Q: The target is an HPt domain-containing protein from Bacteroidota, possibly just one domain of it: MTKSFMEEEIMFNTALLEELGDNHSLLIIMNFFLTSTPKDLKELQEFVAQKNYHEIYKKAHKLKGAVAMLKAHKMVEVLLLLESAAEIDQNMTMVESLVGIFNKMYQVLERQMLEAMAVLKSDLEQNAQKN

The starting binder is a nanobody, numbered sequentially along its chain: QVQLQESGGGLVQPGGSLRLSCAASGRISNVLAASWFRQAPGKEREFVAVAVKLFDKTFYADSVQGRFTVSRDDAKNTVYLQMNSLKPEDTAVYYCAIGQSINGVRLERYWGQGTQVTVSA

Where do they meet?

A: On a mostly helical face of the target, where hydrophobic Leu80, Leu81, Ile88, Met94 and Ile101 lie among polar residues such as Glu77, Ser84 and Asp89. All three of the nanobody's CDR loops and part of its framework take part. Every structure and outcome here comes from computation, with nothing measured in a laboratory.

Q: The first candidate swaps the binder's Leu54 to Lys and Phe59 to Ser, both in CDR2. How does it fare?

A: It ranks far lower than the start and has no reliable pose. Leu54 only grazed target Lys74, Glu77 and Val78, while Phe59 lay against Thr93, Met94 and Ser97. Losing that ring is a plausible cause, but the swaps can't be separated.

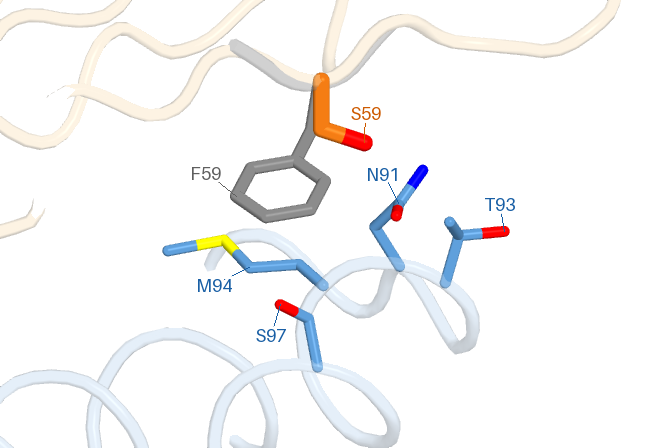
Phe59 to Ser, overlaid on the earlier pose near Thr93, Met94 and Ser97, with the old side chain gray, the new one orange and target residues blue. Throughout, dashed lines are the polar contacts of just the one model drawn; some don't hold up in repeat predictions, and the text doesn't count them.

Q: What about Phe55 to Tyr, also in CDR2?

A: That is expected to help, and it becomes the best design so far. Tyrosine keeps the ring's contact with target Ile101, and the binder's Leu54 now settles against target Leu81 and Ile101. The benefit may come from this neighboring packing, since the hydroxyl shows no hydrogen bond to the target.

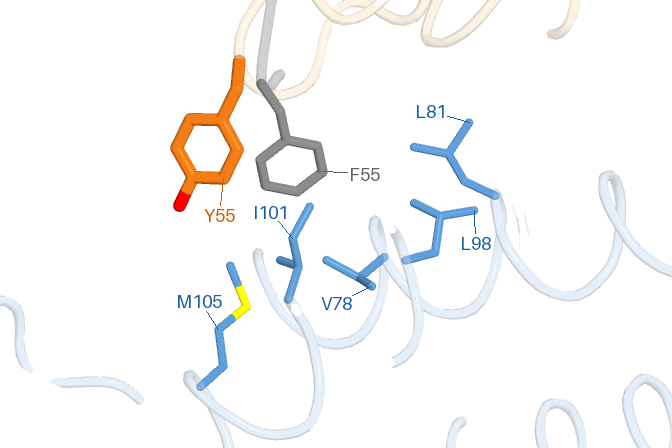
Phe55 to Tyr, with target Leu81, Ile101 and Met105.

Q: And Leu54 to Trp, with Arg109 to Lys in CDR3?

A: The pair is computed to be strongly unfavorable, leaving the pose uncertain. Leu54 rested on target Leu81 and Ile101, while Arg109 hydrogen-bonded to Ser84 and formed a salt bridge with Asp89. Tryptophan may be too bulky, or lysine may be unable to reproduce arginine's bonds.

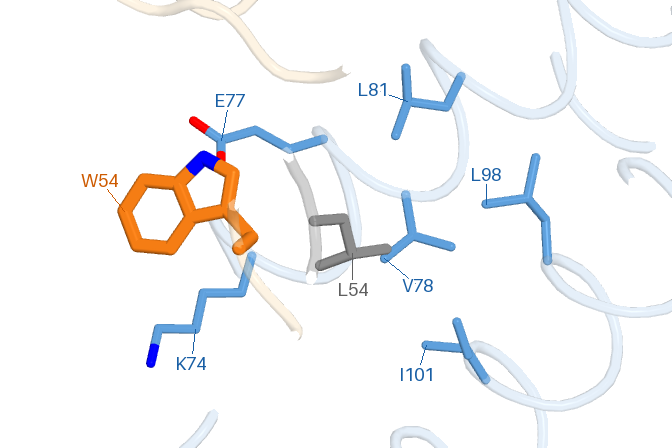
Leu54 to Trp, with target Val78, Leu81 and Ile101.

Q: How does Val52 to Leu in CDR2 do?

A: It ranks higher and is carried forward alongside Tyr55. Valine touched target Leu81, and leucine reaches Met94 as well. The extra carbon probably fills the space between these hydrophobic side chains.

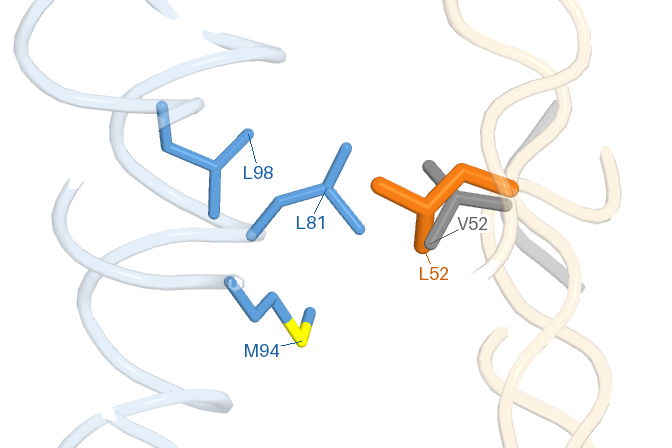
Val52 to Leu, with target Leu81, Met94 and Leu98.

Q: Suppose Leu54 to Tyr is the only swap?

A: It is expected to hurt badly. Tyrosine keeps target Val78 and Leu81 and hydrogen-bonds to Glu77, which also gains a salt bridge with the binder's Lys53. But both position 54 and the binder's Lys57 lose target Ile101, suggesting that the new polar bonds don't repay the disturbed packing.

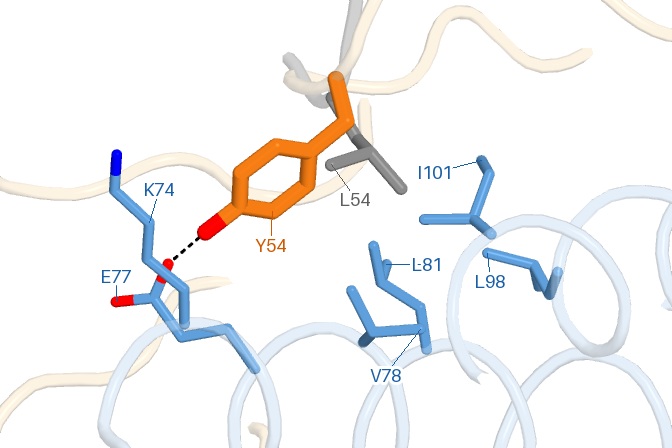
Leu54 to Tyr, with target Glu77, Val78, Leu81 and Ile101.

Q: What of Leu32 to Arg in CDR1, with Gly104 to Lys in CDR3?

A: The ranking hardly moves, so neither is kept. Position 32 trades packing on target Glu77 and Leu81 for a salt bridge with Glu77, and position 104 stays at the fringe. The binder's Tyr55 gains target Phe5 while its Leu54 loses Ile101, so gains and losses may cancel.

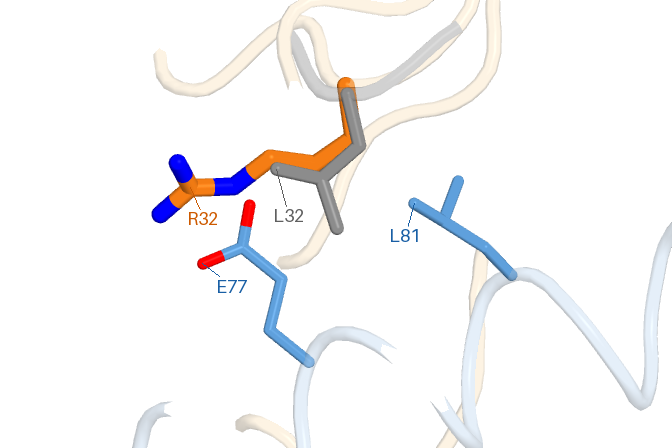
Leu32 to Arg, with target Glu77 and Leu81.

Q: Take Lys57 to Leu together with Phe59 to Ser, both in CDR2.

A: This candidate ranks much lower, and its placement is unreliable. Lys57 lay on target Ile101, which leucine could in principle do too. Serine cannot cover target Thr93, Met94 and Ser97 as the ring did, making it the likelier cause, though it isn't isolated.

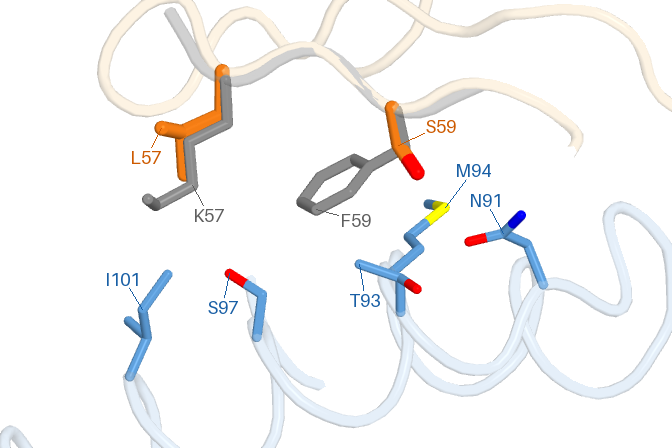
Lys57 to Leu and Phe59 to Ser, overlaid on the earlier pose near target Thr93, Met94, Ser97 and Ile101.

Q: Does Asn30 to Met in CDR1 matter?

A: It is computed to be roughly neutral and isn't adopted. Either side chain only brushes target Glu77. The binder's Leu32 loses target Leu81, at no evident cost.

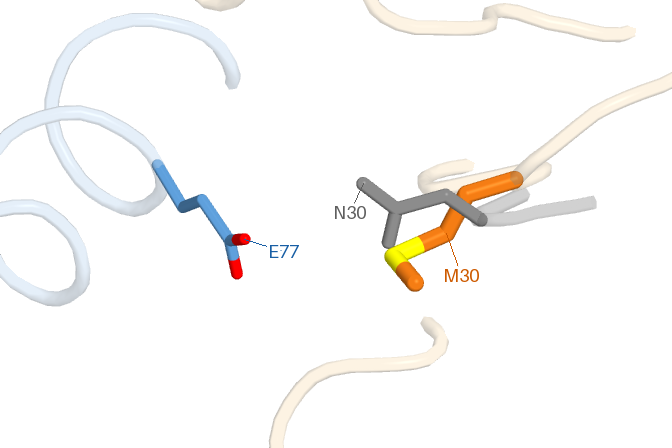
Asn30 to Met, with target Glu77.

Q: And Tyr55 to Lys?

A: It ranks about level, so tyrosine stays. Lysine gives up the packing on target Ile101 and finds no lasting partner. The contacts don't explain why that costs so little.

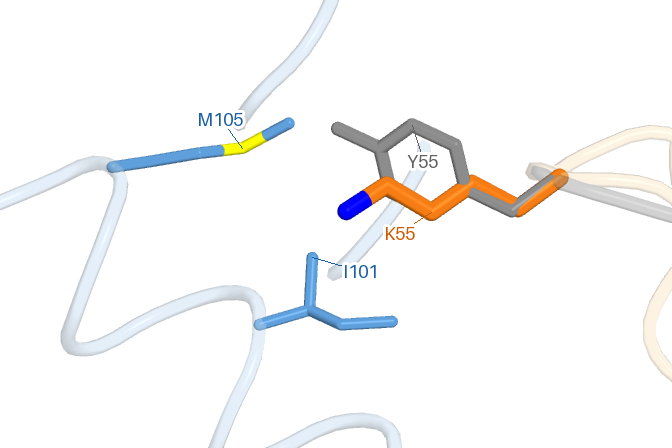
Tyr55 to Lys, with target Ile101 and Met105.

Q: What happens with Phe59 to Leu?

A: That is expected to hurt. Leucine holds target Met94 and Ser97 but loses Thr93. Despite some new contacts elsewhere, the binder's framework residues Phe37 and Phe47 come away from target Ile88 and Asp89 respectively. The smaller side chain seems to change how the whole nanobody sits.

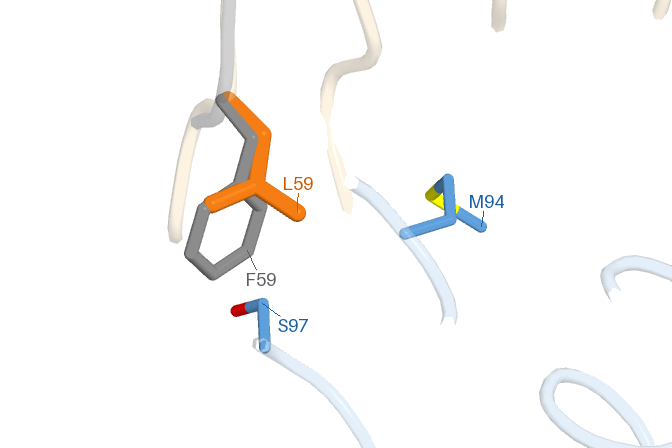
Phe59 to Leu, with the old binder overlaid on the new pose near target Met94 and Ser97.

Q: How about Phe59 to Arg, with Ser101 to Tyr in CDR3?

A: Together they are computed to be highly unfavorable, with no dependable pose. The binder's Ser101 only skimmed target Glu77 and Leu80. Arginine would put a charge where the ring covered target Met94, although the added tyrosine could also be responsible.

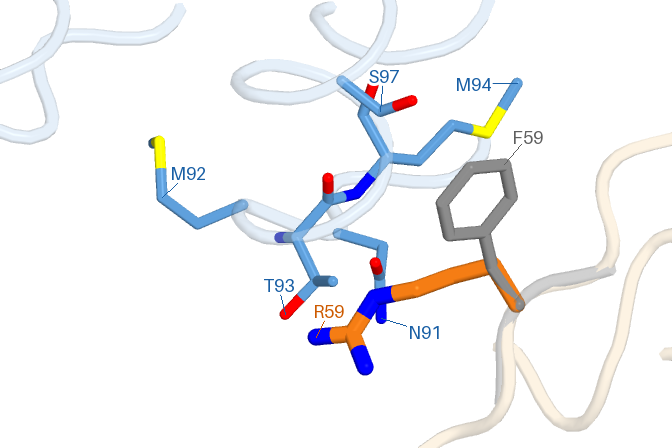
Phe59 to Arg, overlaid on the earlier pose near target Thr93, Met94 and Ser97.

Q: And Leu52 to Arg?

A: It ranks far lower, and the binder can't be placed with confidence. Leucine sat between target Leu81 and Met94, hydrophobic surroundings that probably can't accommodate a long, charged side chain.

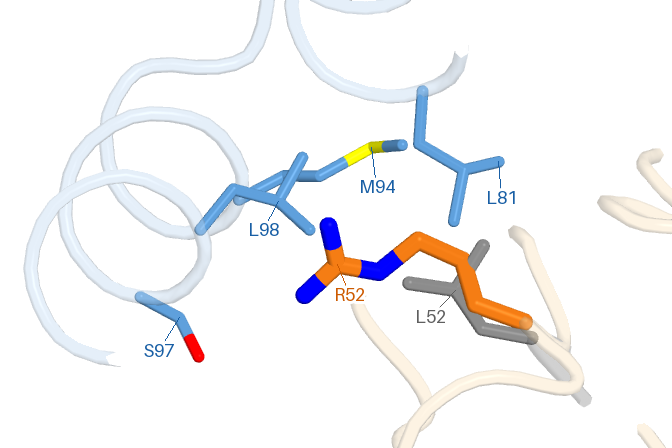
Leu52 to Arg, overlaid on the earlier pose near target Leu81, Met94 and Leu98.

Q: What does Phe59 to Thr do?

A: It is expected to hurt severely. Threonine hydrogen-bonds to target Ser97 but gives up the ring's packing, and the framework contacts shift as they did with leucine. A hydrogen bond appears to be a poor substitute for that broad surface.

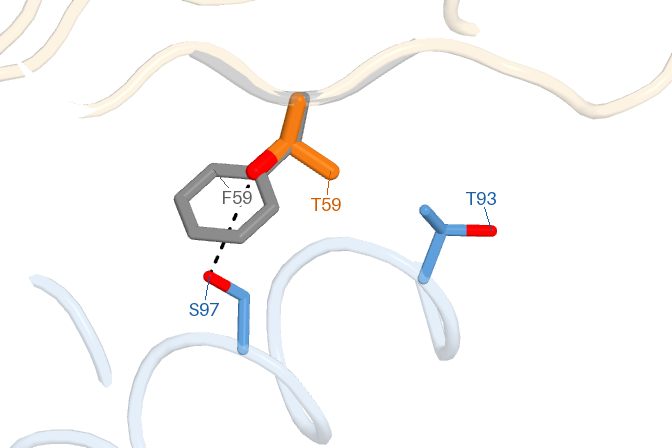
Phe59 to Thr, with the old binder overlaid on the new pose near target Thr93 and Ser97.

Q: Consider Leu54 to Phe, with Val105 to Leu in CDR3.

A: This candidate ranks much lower. Phenylalanine keeps target Val78 and Leu81 and adds Glu77 and Met105, but loses Ile101. The binder's position 105 remains marginal, near target Leu80. The resemblance to Tyr54 suggests a ring fits poorly here, though the second swap may contribute.

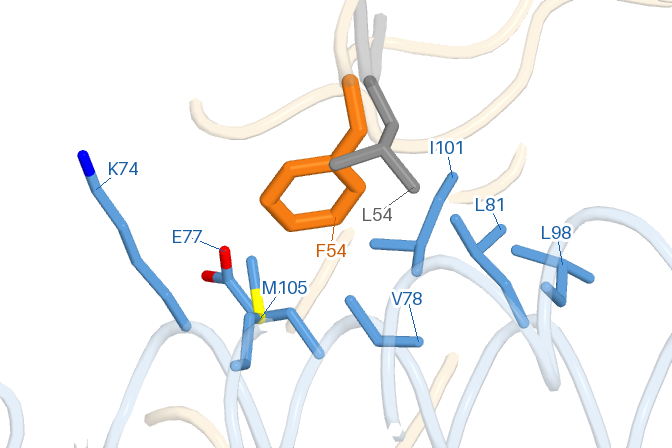
Leu54 to Phe, with target Glu77, Val78, Leu81, Ile101 and Met105.

Q: And Phe59 to Met?

A: The swap is computed to be unfavorable. Like leucine, methionine retains target Met94 and Ser97 without Thr93, and the framework loses its packing on Ile88 and Asp89. Hydrophobicity alone seems insufficient, so the ring's shape probably matters.

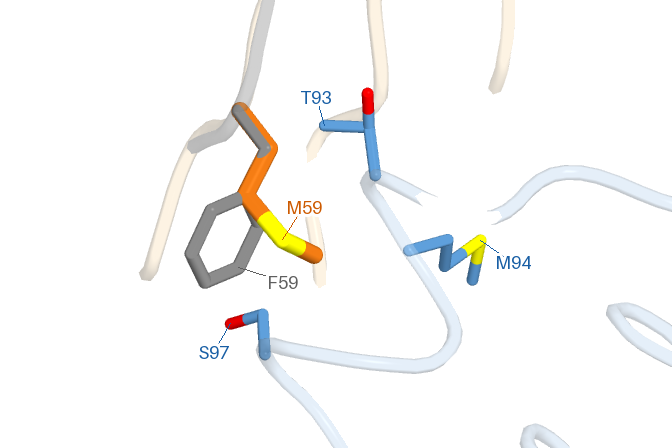
Phe59 to Met, with the old binder overlaid on the new pose near target Thr93, Met94 and Ser97.

Q: What about Lys57 to Ile?

A: Little change is expected, and lysine stays. Its long chain rested on target Ile101, which the shorter isoleucine scarcely reaches. Neither that contact nor the charge seems essential.

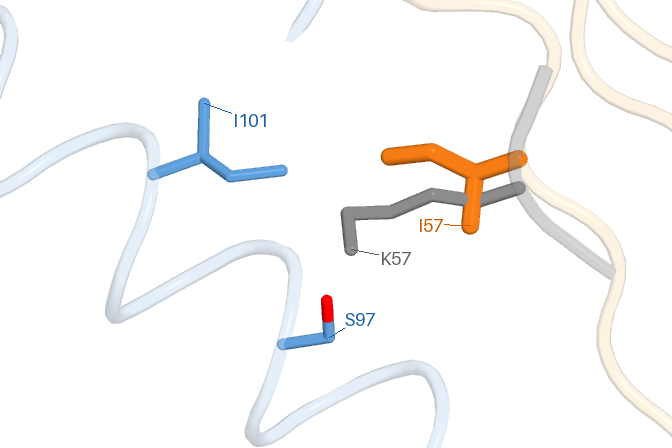
Lys57 to Ile, with target Ser97 and Ile101.

Q: How do Val105 to Thr and Arg106 to Thr fare in CDR3?

A: The pair ranks higher and joins Leu52 and Tyr55 in the best design so far. Both positions only graze the target around Leu80, before and after, and the binder's Arg109 loses its salt bridge with target Asp89. These contacts don't account for the gain, and neither swap can be credited alone.

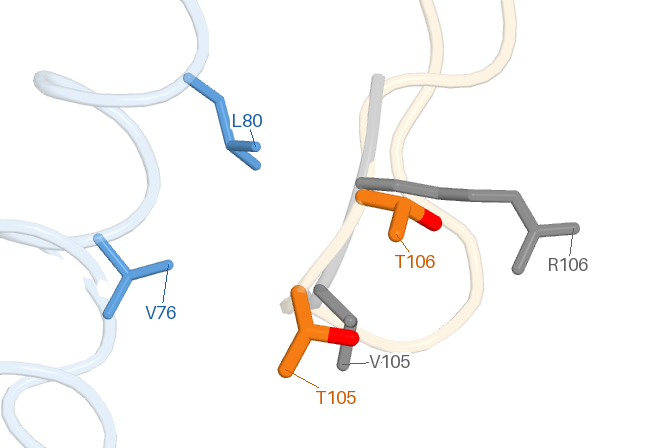
Val105 to Thr and Arg106 to Thr, with target Val76 and Leu80.

Q: And Phe59 to Trp with Thr105 to Glu?

A: That combination is expected to hurt greatly. Tryptophan still covers target Thr93, Met94 and Ser97, and Glu105 gains a backbone hydrogen bond to target Lys64, but the binder's Tyr60 loses its backbone bond to target Asn91. The larger ring may displace that neighbor, or the new charge may be unsuitable.

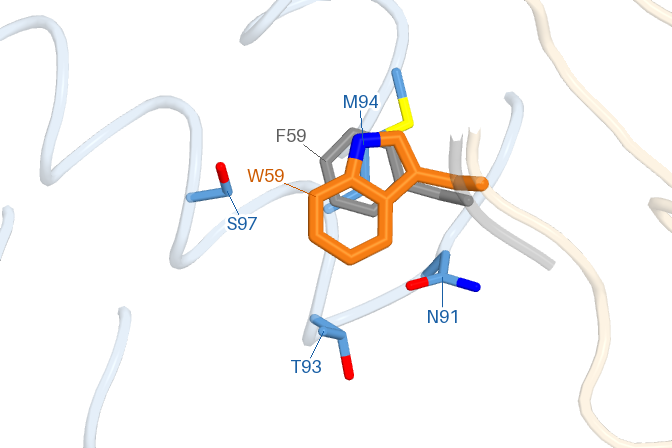
Phe59 to Trp, with target Asn91, Thr93, Met94 and Ser97.

Q: Which design comes out best overall?

A: The one carrying Val52 to Leu, Phe55 to Tyr, Val105 to Thr and Arg106 to Thr. It ranks far higher than the start, with a confidently predicted interface in which Tyr55 also reaches target Phe5 and Met6.

Its sequence is: QVQLQESGGGLVQPGGSLRLSCAASGRISNVLAASWFRQAPGKEREFVAVALKLYDKTFYADSVQGRFTVSRDDAKNTVYLQMNSLKPEDTAVYYCAIGQSINGTTLERYWGQGTQVTVSA

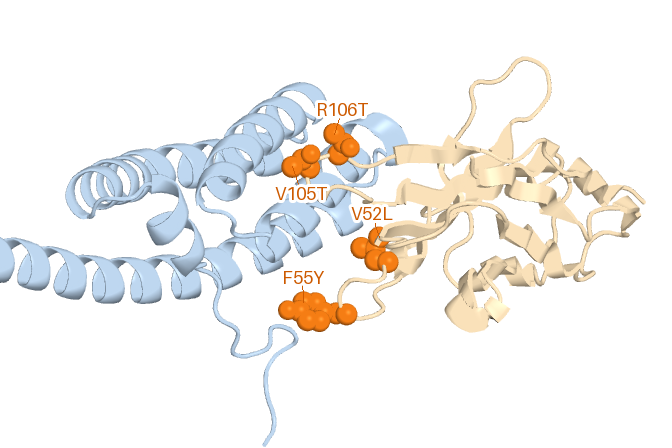
The final complex, with the target pale blue, the binder pale orange and side chains that differ from the start as orange spheres.

Q: What does this target want from a binder?

A: The predictions favor closely fitted hydrophobic side chains in CDR2: Phe59 over target Thr93, Met94 and Ser97, Leu52 between target Leu81 and Met94, and Leu54 against target Val78, Leu81 and Ile101. Around these, the binder's Phe37, Phe47, Tyr60 and Arg109 meet the target's stretch from Ser84 to Asn91, though their individual worth is untested.

Tyrosine is favored over phenylalanine at binder position 55, with lysine about as good, and threonines at 105 and 106 are favored as a pair. Positions 30 and 57 look tolerant. The predictions argue against a smaller side chain at 59, arginine at 52 and an aromatic ring at 54, even when the replacement brings a new hydrogen bond.